Interviewer: The target is UDP-N-acetylmuramoylalanine--D-glutamate ligase from Alicyclobacillus, possibly just one domain of it: MESIKKLEVCISNLEVGTQMVWDRIGELFPDIRLIRWGCLGYCHRCIHVPYVLLNDTEYIEAQTVEELLEKVIDRIEKGSVHE

The starting antibody Fv is: VH: QVQLQQSGADLVRPGASVKLSCTASGFTDNTKGMHWVKQRPEQGLEWIGRIRQAVNLIKYAPKFQDKATLTADTSSNTAYLQLSSLTSEDTAVYYCGRGLALLSWGQGTTLTVSS VL: DIVMTQSQKLMSTSVGDRVSITCKASQIVDDDVAWYQQKPGQSPKPLIYLASNRHTGVPDRFTGSGSGTDFTLTINNVQSDDLADYFCLQHNSTPRTFGAGTKLELK

This is the structural model for those sequences.
């Protein structure tokens, strides 16, 4: 499983709650680059659900920011289980 | 590398509460969750829940939602399992385990609930 | 809840044999399966993680295989020290669930 090197967010999505995910991932995993974009190309989703993009290609969303954080941490951990 | 040391065996009365502990040492990564598992001889292994103390995220198996409370103390690297309203069904060995694939396990704590 | 079925509760074998212990998930769990060995009075010992990766210190004669729903732990050249219970775990979905176990004994 590919390890996670960066987490990318849409600025509009940060304002509706994804900021918590940004902050917590930055604290827990200092080696992951955190990148903000004005638009990630998912603007039709930005006002409905919290989401992130991992490693440019892996889209993760959830119904709540807590659920999103759980999914992201689980995905990061799976990429480094043996470590 | 990571060692998990659990609290000693306990004998308690029905209706009481108990708090079991699991202290981690030798690890450098606080991002992994601490899990709790119940084992009875005829019912096998049952996952109780997991706490990710660094972000205070807790998940319970539905069966244990009203029985178990998971907490942690970051300063002592200790996770706790509190069991309430004890009955004979709570007599079991309780393990803590660490990480997504539970690659570290404590030695187990035997809890006996007797009238 | 995902049910992990170990259809064989007890397997009898001889030293030197090859034994395959199976675990079937009621839903797709990808490769999110681990295997554990447990001897009486001891905590589970991890053997295999993510379906096919041996945990540090586990002898080469233990191998894991499978993905999706069907998983196998194979023990080549069985030793007397391998007498134990063997459990699978899925960690794809909450709640995490264990198989009921397979006890390995010598004939």
């Amino acid at each position: 499983m590919e390890s996670i090197k960066k987490l990318e967010v849409c600025i509009s999505n940060l304002e509706v709650g994804t900021q918590m995910v940004w902050d917590r991932i930055g604290e827990l995993f200092p080696d992951i680059r955190l990148i903000r974009w004005g638009c990630l190309g998912y603007c039709h989703r930005c006002i409905h659900v919290p989401y992130v993009l991992l490693n440019d290609t892996e889209y993760i969303e959830a119904q709540t920011v807590e659920e999103l954080l759980e999914k992201v941490i689980d995905r990061i951990e799976k990429g480094s289980v043996h470590e | 590398q990571v060692q998990l040391q659990q609290s000693g065996a306990d004998l308690v009365r029905p209706g009481a509460s108990v708090k079991l502990s699991c202290t981690a040492s030798g690890f450098t990564d606080n991002t992994k969750g601490m899990h709790w598992v119940k084992q009875r001889p005829e019912q096998g292994l049952e996952w109780i829940g997991r706490i990710r103390q660094a972000v205070n995220l807790i998940k319970y198996a539905p069966k244990f939602q009203d029985k178990a409370t998971l907490t942690a103390d970051t300063s002592s690297n200790t996770a706790y399992l509190q069991l309430s309203s004890l009955t004979s069904e709570d007599t079991a060995v309780y393990y803590c385990g660490r990480g997504l694939a539970l690659l570290s396990w404590g030695q187990g704590t035997t809890l006996t609930v007797s009238s | 809840d995902i049910v992990m079925t170990q259809s064989q509760k007890l397997m009898s074998t001889s030293v030197g044999d090859r034994v395959s212990i199976t675990c079937k998930a009621s839903q797709i769990v990808d490769d999110d399966v681990a295997w554990y060995q447990q001897k009486p009075g001891q905590s589970p010992k991890p053997l295999i993680y993510l379906a096919s990766n041996r945990h540090t210190g586990v002898p080469d004669r233990f191998t894991g295989s499978g993905s999706g729903t069907d998983f196998t732990l194979t023990i080549n050249n069985v030793q007397s020290d391998d007498l134990a219970d063997y459990f699978c775990l899925q960690h794809n979905s909450t709640p995490r669930t264990f198989g009921a176990g397979t006890k390995l004994e010598l004939k």

Designer: The structures and binding effects described here are computed, so however plausible they seem, none is a measurement.

Interviewer: Numbering each chain sequentially, how does heavy-chain G33A+L57M+L102F fare?

Designer: It is level with the parent sequence by the score and is not kept. In CDR-H2, M57 lies against target L69 and I73, where L57 touched E66, L69 and E70. Positions 33 and 102 make no lasting contact before or after. Light-chain R96 gains a salt bridge to target D74 while heavy-chain K59 leaves target E70, so the changes may cancel.

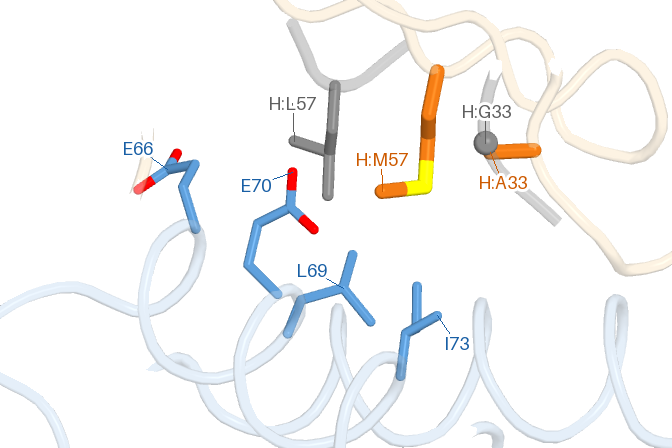
Heavy-chain L57M and G33A with target E66, L69, E70 and I73; old side chains are gray, new ones orange and target residues blue. The close-ups each come from a single predicted structure, whose polar contacts are dashed; the description keeps to bonds found in a majority of the models.

Interviewer: What about heavy-chain Q53M+N56G+L57M?

Designer: The score is essentially unchanged, so the parent sequence stays. Positions 53 and 56 do not engage the target, and M57 keeps target L69 and E70 but drops E66. Heavy-chain K59 pairs with target E70, while heavy-chain V55 loses target R24. Methionine looks like an even trade for leucine here.

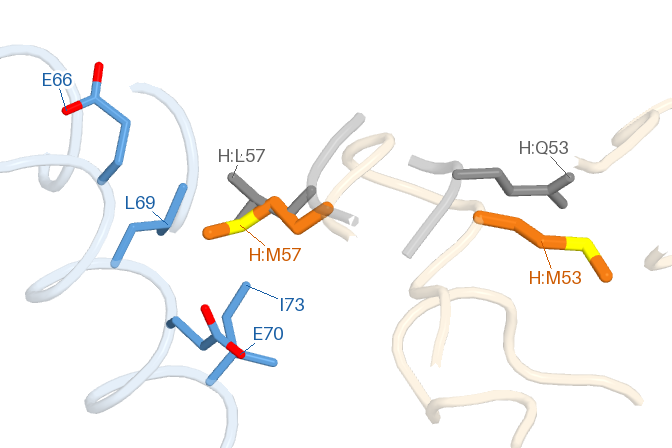
Heavy-chain L57M and Q53M with target E66, L69, E70 and I73.

Interviewer: And heavy-chain L100H, in CDR-H3?

Designer: This candidate is superior by the score and becomes the parent sequence. Leucine rested on target E77 and K78, with a backbone hydrogen bond to E77. Histidine keeps all that, reaches target V81 and hydrogen-bonds to target D74. Heavy-chain G33 also gains a backbone bond to target E77. A ring that both packs and donates a hydrogen bond probably suits this acidic spot, although light-chain D31 loses its salt bridge to target K78.

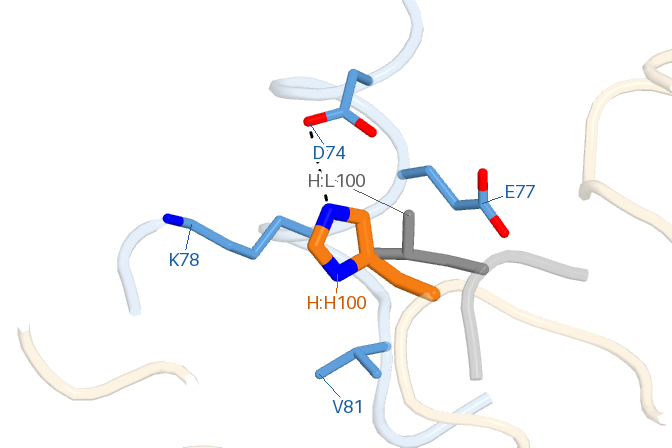
Heavy-chain L100H with target D74, E77, K78 and V81.

Interviewer: What does light-chain D32Q do?

Designer: It ties by the score and is left behind. This CDR-L1 position exchanges a salt bridge to target K78 for a hydrogen bond to that residue's backbone. Its light-chain neighbors pick up target M1, but heavy-chain K32 loses target E77, S80 and E83. That particular salt bridge seems replaceable.

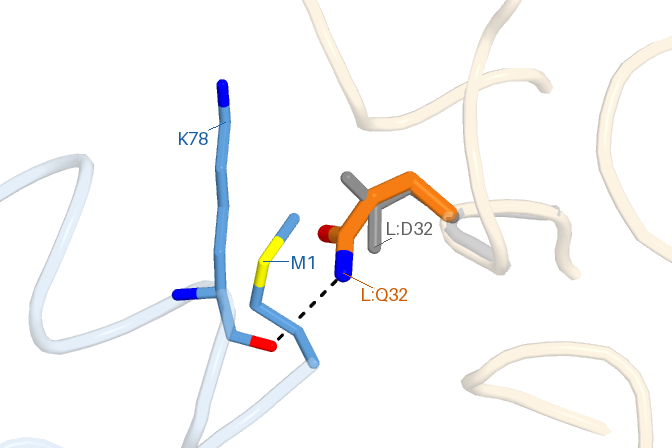
Light-chain D32Q with target M1 and K78, the old binder overlaid on the new pose.

Interviewer: How about heavy-chain K59Y?

Designer: The score hardly moves, and lysine stays. It only grazed target E70, whereas tyrosine rests against it, as heavy-chain R52 now does too. Extra contact at this end of CDR-H2 brings no evident benefit.

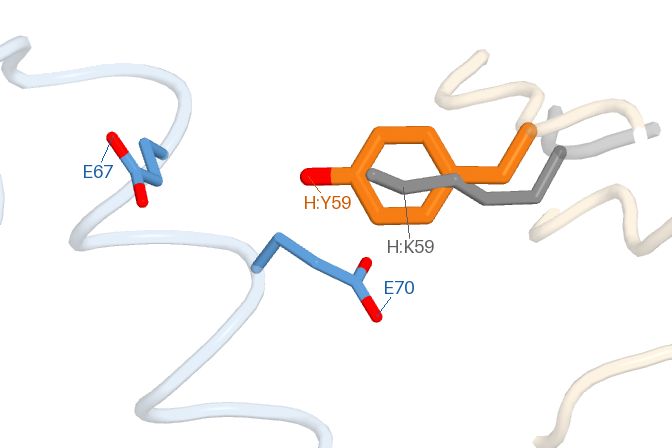
Heavy-chain K59Y with target E67 and E70.

Interviewer: What happens with heavy-chain L103V plus light-chain Y49Q?

Designer: The pair is inferior by the score and is dropped. Heavy-chain L103 touched target V81, which the shorter valine no longer holds. Light-chain Y49, a framework residue, covered target V81 and H82, and glutamine keeps only V81. Heavy-chain K32 also lets go of target S80 and E83. Thinner packing around this target loop is a likely cause, though the edits cannot be separated.

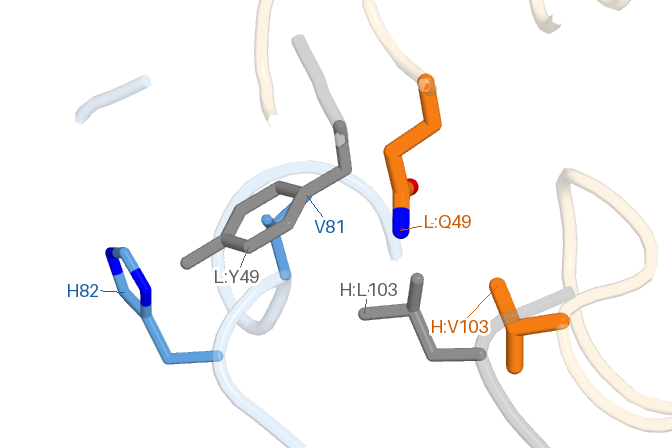
Light-chain Y49Q and heavy-chain L103V with target V81 and H82.

Interviewer: And heavy-chain R50H+L103I with light-chain Y49A?

Designer: That is far inferior by the score, so the parent sequence holds. Heavy-chain R50, in CDR-H2, formed salt bridges with target E70 and D74, but the shorter, mostly neutral histidine manages only a hydrogen bond to E70. Heavy-chain I103 and light-chain A49 both lose the target. Charge pairing and loop packing weaken together, and either could contribute.

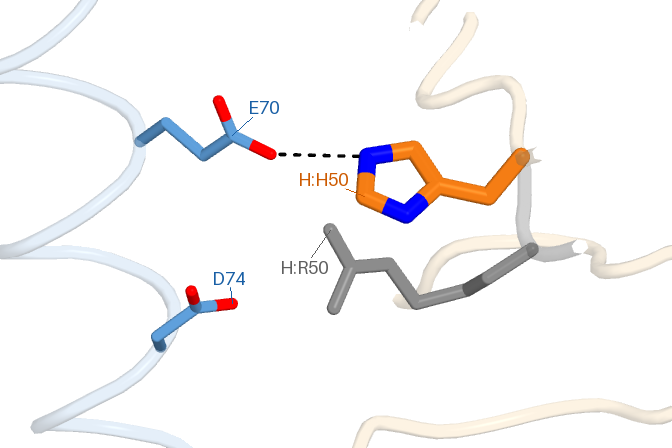
Heavy-chain R50H with target E70 and D74.

Interviewer: Where does heavy-chain V55E+H100Y with light-chain D32Q land?

Designer: By the score it is inferior, and it is not kept. The pose shifts. Heavy-chain E55 gains a salt bridge to target R24, but Y100 retains only packing on target E77 and K78, losing histidine's hydrogen bonds and its touch on V81. Light-chain Q32 again binds the target K78 backbone. Since that edit was neutral alone, suspicion falls on the heavy-chain pair, perhaps on tyrosine's bulk.

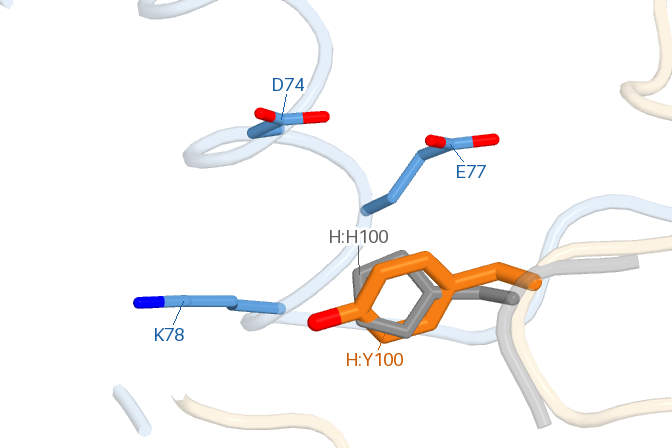
Heavy-chain H100Y with target D74, E77 and K78, the old binder overlaid on the new pose.

Interviewer: What of heavy-chain A54V with light-chain Y49F+L50W?

Designer: The candidate is far inferior by the score and is discarded. Heavy-chain V54 settles on target L28, which alanine only brushed. Light-chain F49 loses target H82, and W50 in CDR-L2 leaves target V81 for M1 and G79 while staying on K78. Heavy-chain H100 also loses its hydrogen bond to target D74. The large tryptophan may disturb the fit nearby.

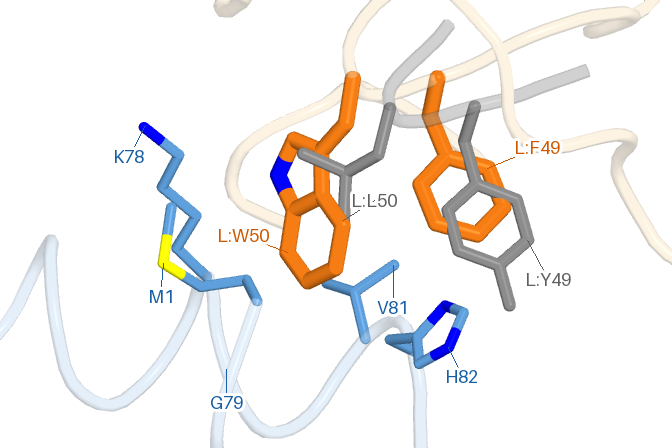
Light-chain L50W and Y49F with target M1, K78, G79, V81 and H82.

Interviewer: How does heavy-chain K32R+R50K+L57Y compare?

Designer: It is superior by the score, and all three edits enter the parent sequence. In CDR-H1, R32 keeps lysine's contacts with target E77, S80 and E83 and adds another hydrogen bond to S80. K50 preserves the salt bridges to target E70 and D74, and Y57 lies on E70 as leucine did. Arginine's extra hydrogen-bond donors may help, but no edit can claim the credit alone.

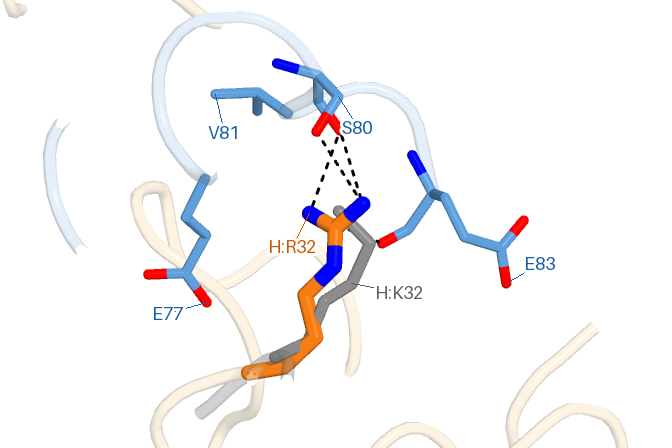
Heavy-chain K32R with target E77, S80, V81 and E83.

Interviewer: What comes of heavy-chain Y57H plus light-chain Y49F?

Designer: The result is far inferior by the score, and both tyrosines stay. Heavy-chain H57 still touches target E70, and light-chain F49 still covers target V81 and H82. At target E77, heavy-chain G33 loses its backbone bond while heavy-chain R32 gains a salt bridge. These contacts do not explain so large a drop.

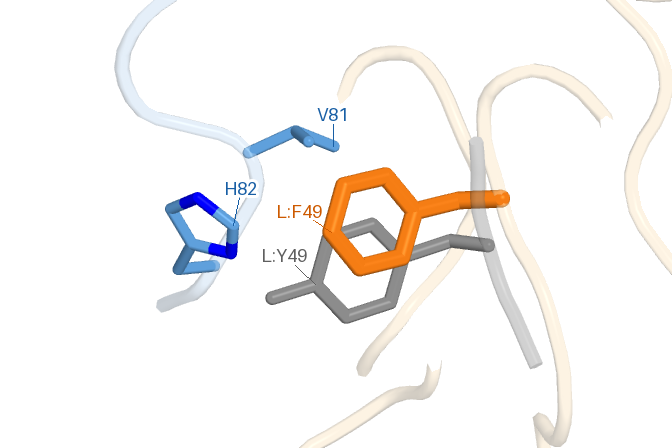
Light-chain Y49F with target V81 and H82.

Interviewer: And heavy-chain R52Y+V55F+Y57R?

Designer: By the score this is far inferior, so none is adopted. R52 formed salt bridges with target E70, D74 and E77. Tyrosine still packs on target I73 but offers the acids only a hydrogen bond to E77, and heavy-chain K50 loses its E70 bridge too. F55 reaches target L28 and F29, and R57 touches target E66 and E70. Those additions apparently cannot offset the lost charge pairs.

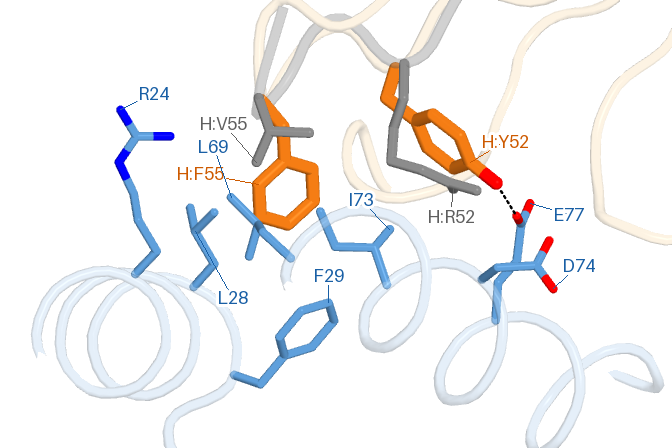
Heavy-chain R52Y and V55F with target R24, L28, F29, L69, I73, D74 and E77.

Interviewer: What about heavy-chain V55F+L103Y?

Designer: This one is inferior by the score and is set aside. F55 adds target E70 to valine's contacts with L69 and I73, and Y103 stays on target V81, while light-chain Y49 slips off target H82. The bigger rings may crowd the interface, though the contacts say little.

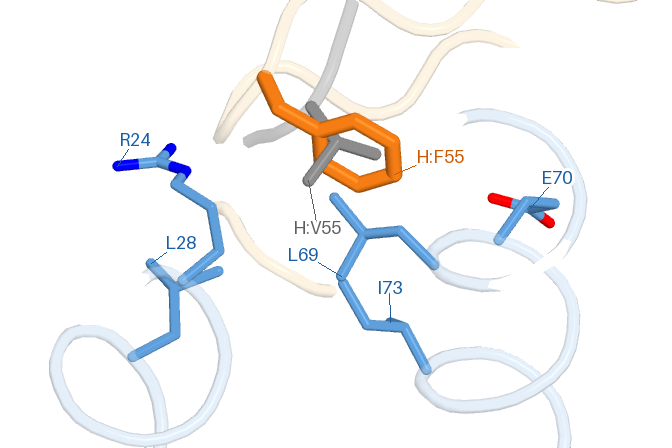
Heavy-chain V55F with target R24, L28, L69, E70 and I73.

Interviewer: How does heavy-chain Y57K+G99A+L103V do?

Designer: It is far inferior by the score, and the parent sequence is unchanged. Previously Y57 lay on target E70, G99 skimmed target E77 and L103 touched target V81. The candidate's placement on the target is too uncertain to read new contacts from, so the cause remains open.

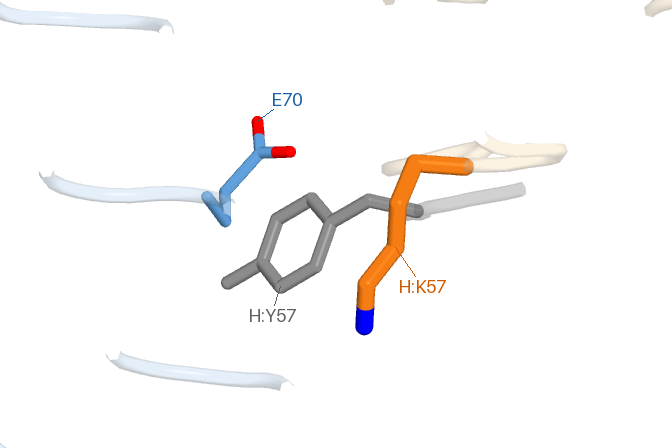
Heavy-chain Y57K with target E70.

Interviewer: And heavy-chain H100I with light-chain R96Y?

Designer: The pair is superior by the score and forms the new parent sequence. Isoleucine gives up histidine's hydrogen bond to target D74 but packs against D74, E77 and K78, with a backbone bond to E77. Light-chain position 96, in CDR-L3, only grazes target D74 either way. Heavy-chain V2 and D29 gain target E83, although heavy-chain R32 loses a bond to target S80. Fit may matter more than polarity at position 100, but the light-chain edit could be responsible too.

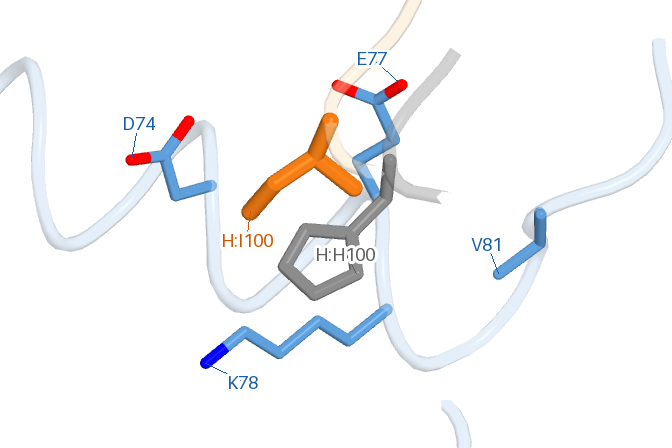
Heavy-chain H100I with target D74, E77, K78 and V81.

Interviewer: What does heavy-chain R52I do?

Designer: Alone, it is inferior by the score, so arginine stays. Isoleucine scarcely reaches target E70 and D74, and the salt bridges to them and to E77 vanish, along with the packing on target I73. Heavy-chain D29 also loses target E83. As the tyrosine variant suggested, this site seems to need a long, positively charged side chain.

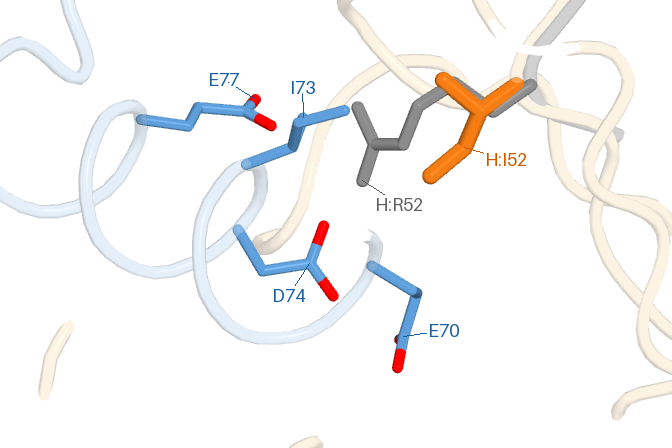
Heavy-chain R52I with target E70, I73, D74 and E77.

Interviewer: Which design is best overall?

Designer: The one carrying heavy-chain K32R+R50K+L57Y+L100I and light-chain R96Y. It is far superior to the start by the score, and its interface is predicted with confidence.

Its sequence is: VH: QVQLQQSGADLVRPGASVKLSCTASGFTDNTRGMHWVKQRPEQGLEWIGKIRQAVNYIKYAPKFQDKATLTADTSSNTAYLQLSSLTSEDTAVYYCGRGIALLSWGQGTTLTVSS VL: DIVMTQSQKLMSTSVGDRVSITCKASQIVDDDVAWYQQKPGQSPKPLIYLASNRHTGVPDRFTGSGSGTDFTLTINNVQSDDLADYFCLQHNSTPYTFGAGTKLELK

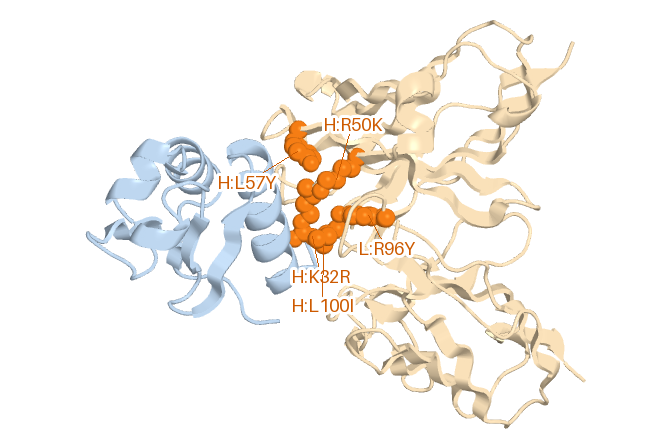
The whole final complex, with the target pale blue, the binder pale orange and side chains that differ from the start as orange spheres.

Interviewer: So what does this target want from a binder?

Designer: The predictions favor positive charge facing the acidic helix residues E70, D74 and E77 of the target: arginine at heavy-chain 52 and lysine or arginine at heavy-chain 50. Heavy-chain R32 links target E77 to the loop at S80, V81 and E83. At heavy-chain 100, they favor a medium-sized side chain, isoleucine or histidine, nestled against target D74, E77 and K78.

Around that core, the best design has heavy-chain V55 on target L69 and I73, heavy-chain Y57 on target E70, and light-chain L50 and D32 at target K78. Heavy-chain L103 and light-chain Y49 cover target V81, with the tyrosine also holding H82. Every candidate that changes either of those two is inferior by the score, though always with other edits present.

The predictions argue against removing the charge at heavy-chain 52 and, less certainly, at heavy-chain 50. They also suggest caution with large aromatics at heavy-chain 55 and 100 or light-chain 50, where more bulk never comes with better predicted binding.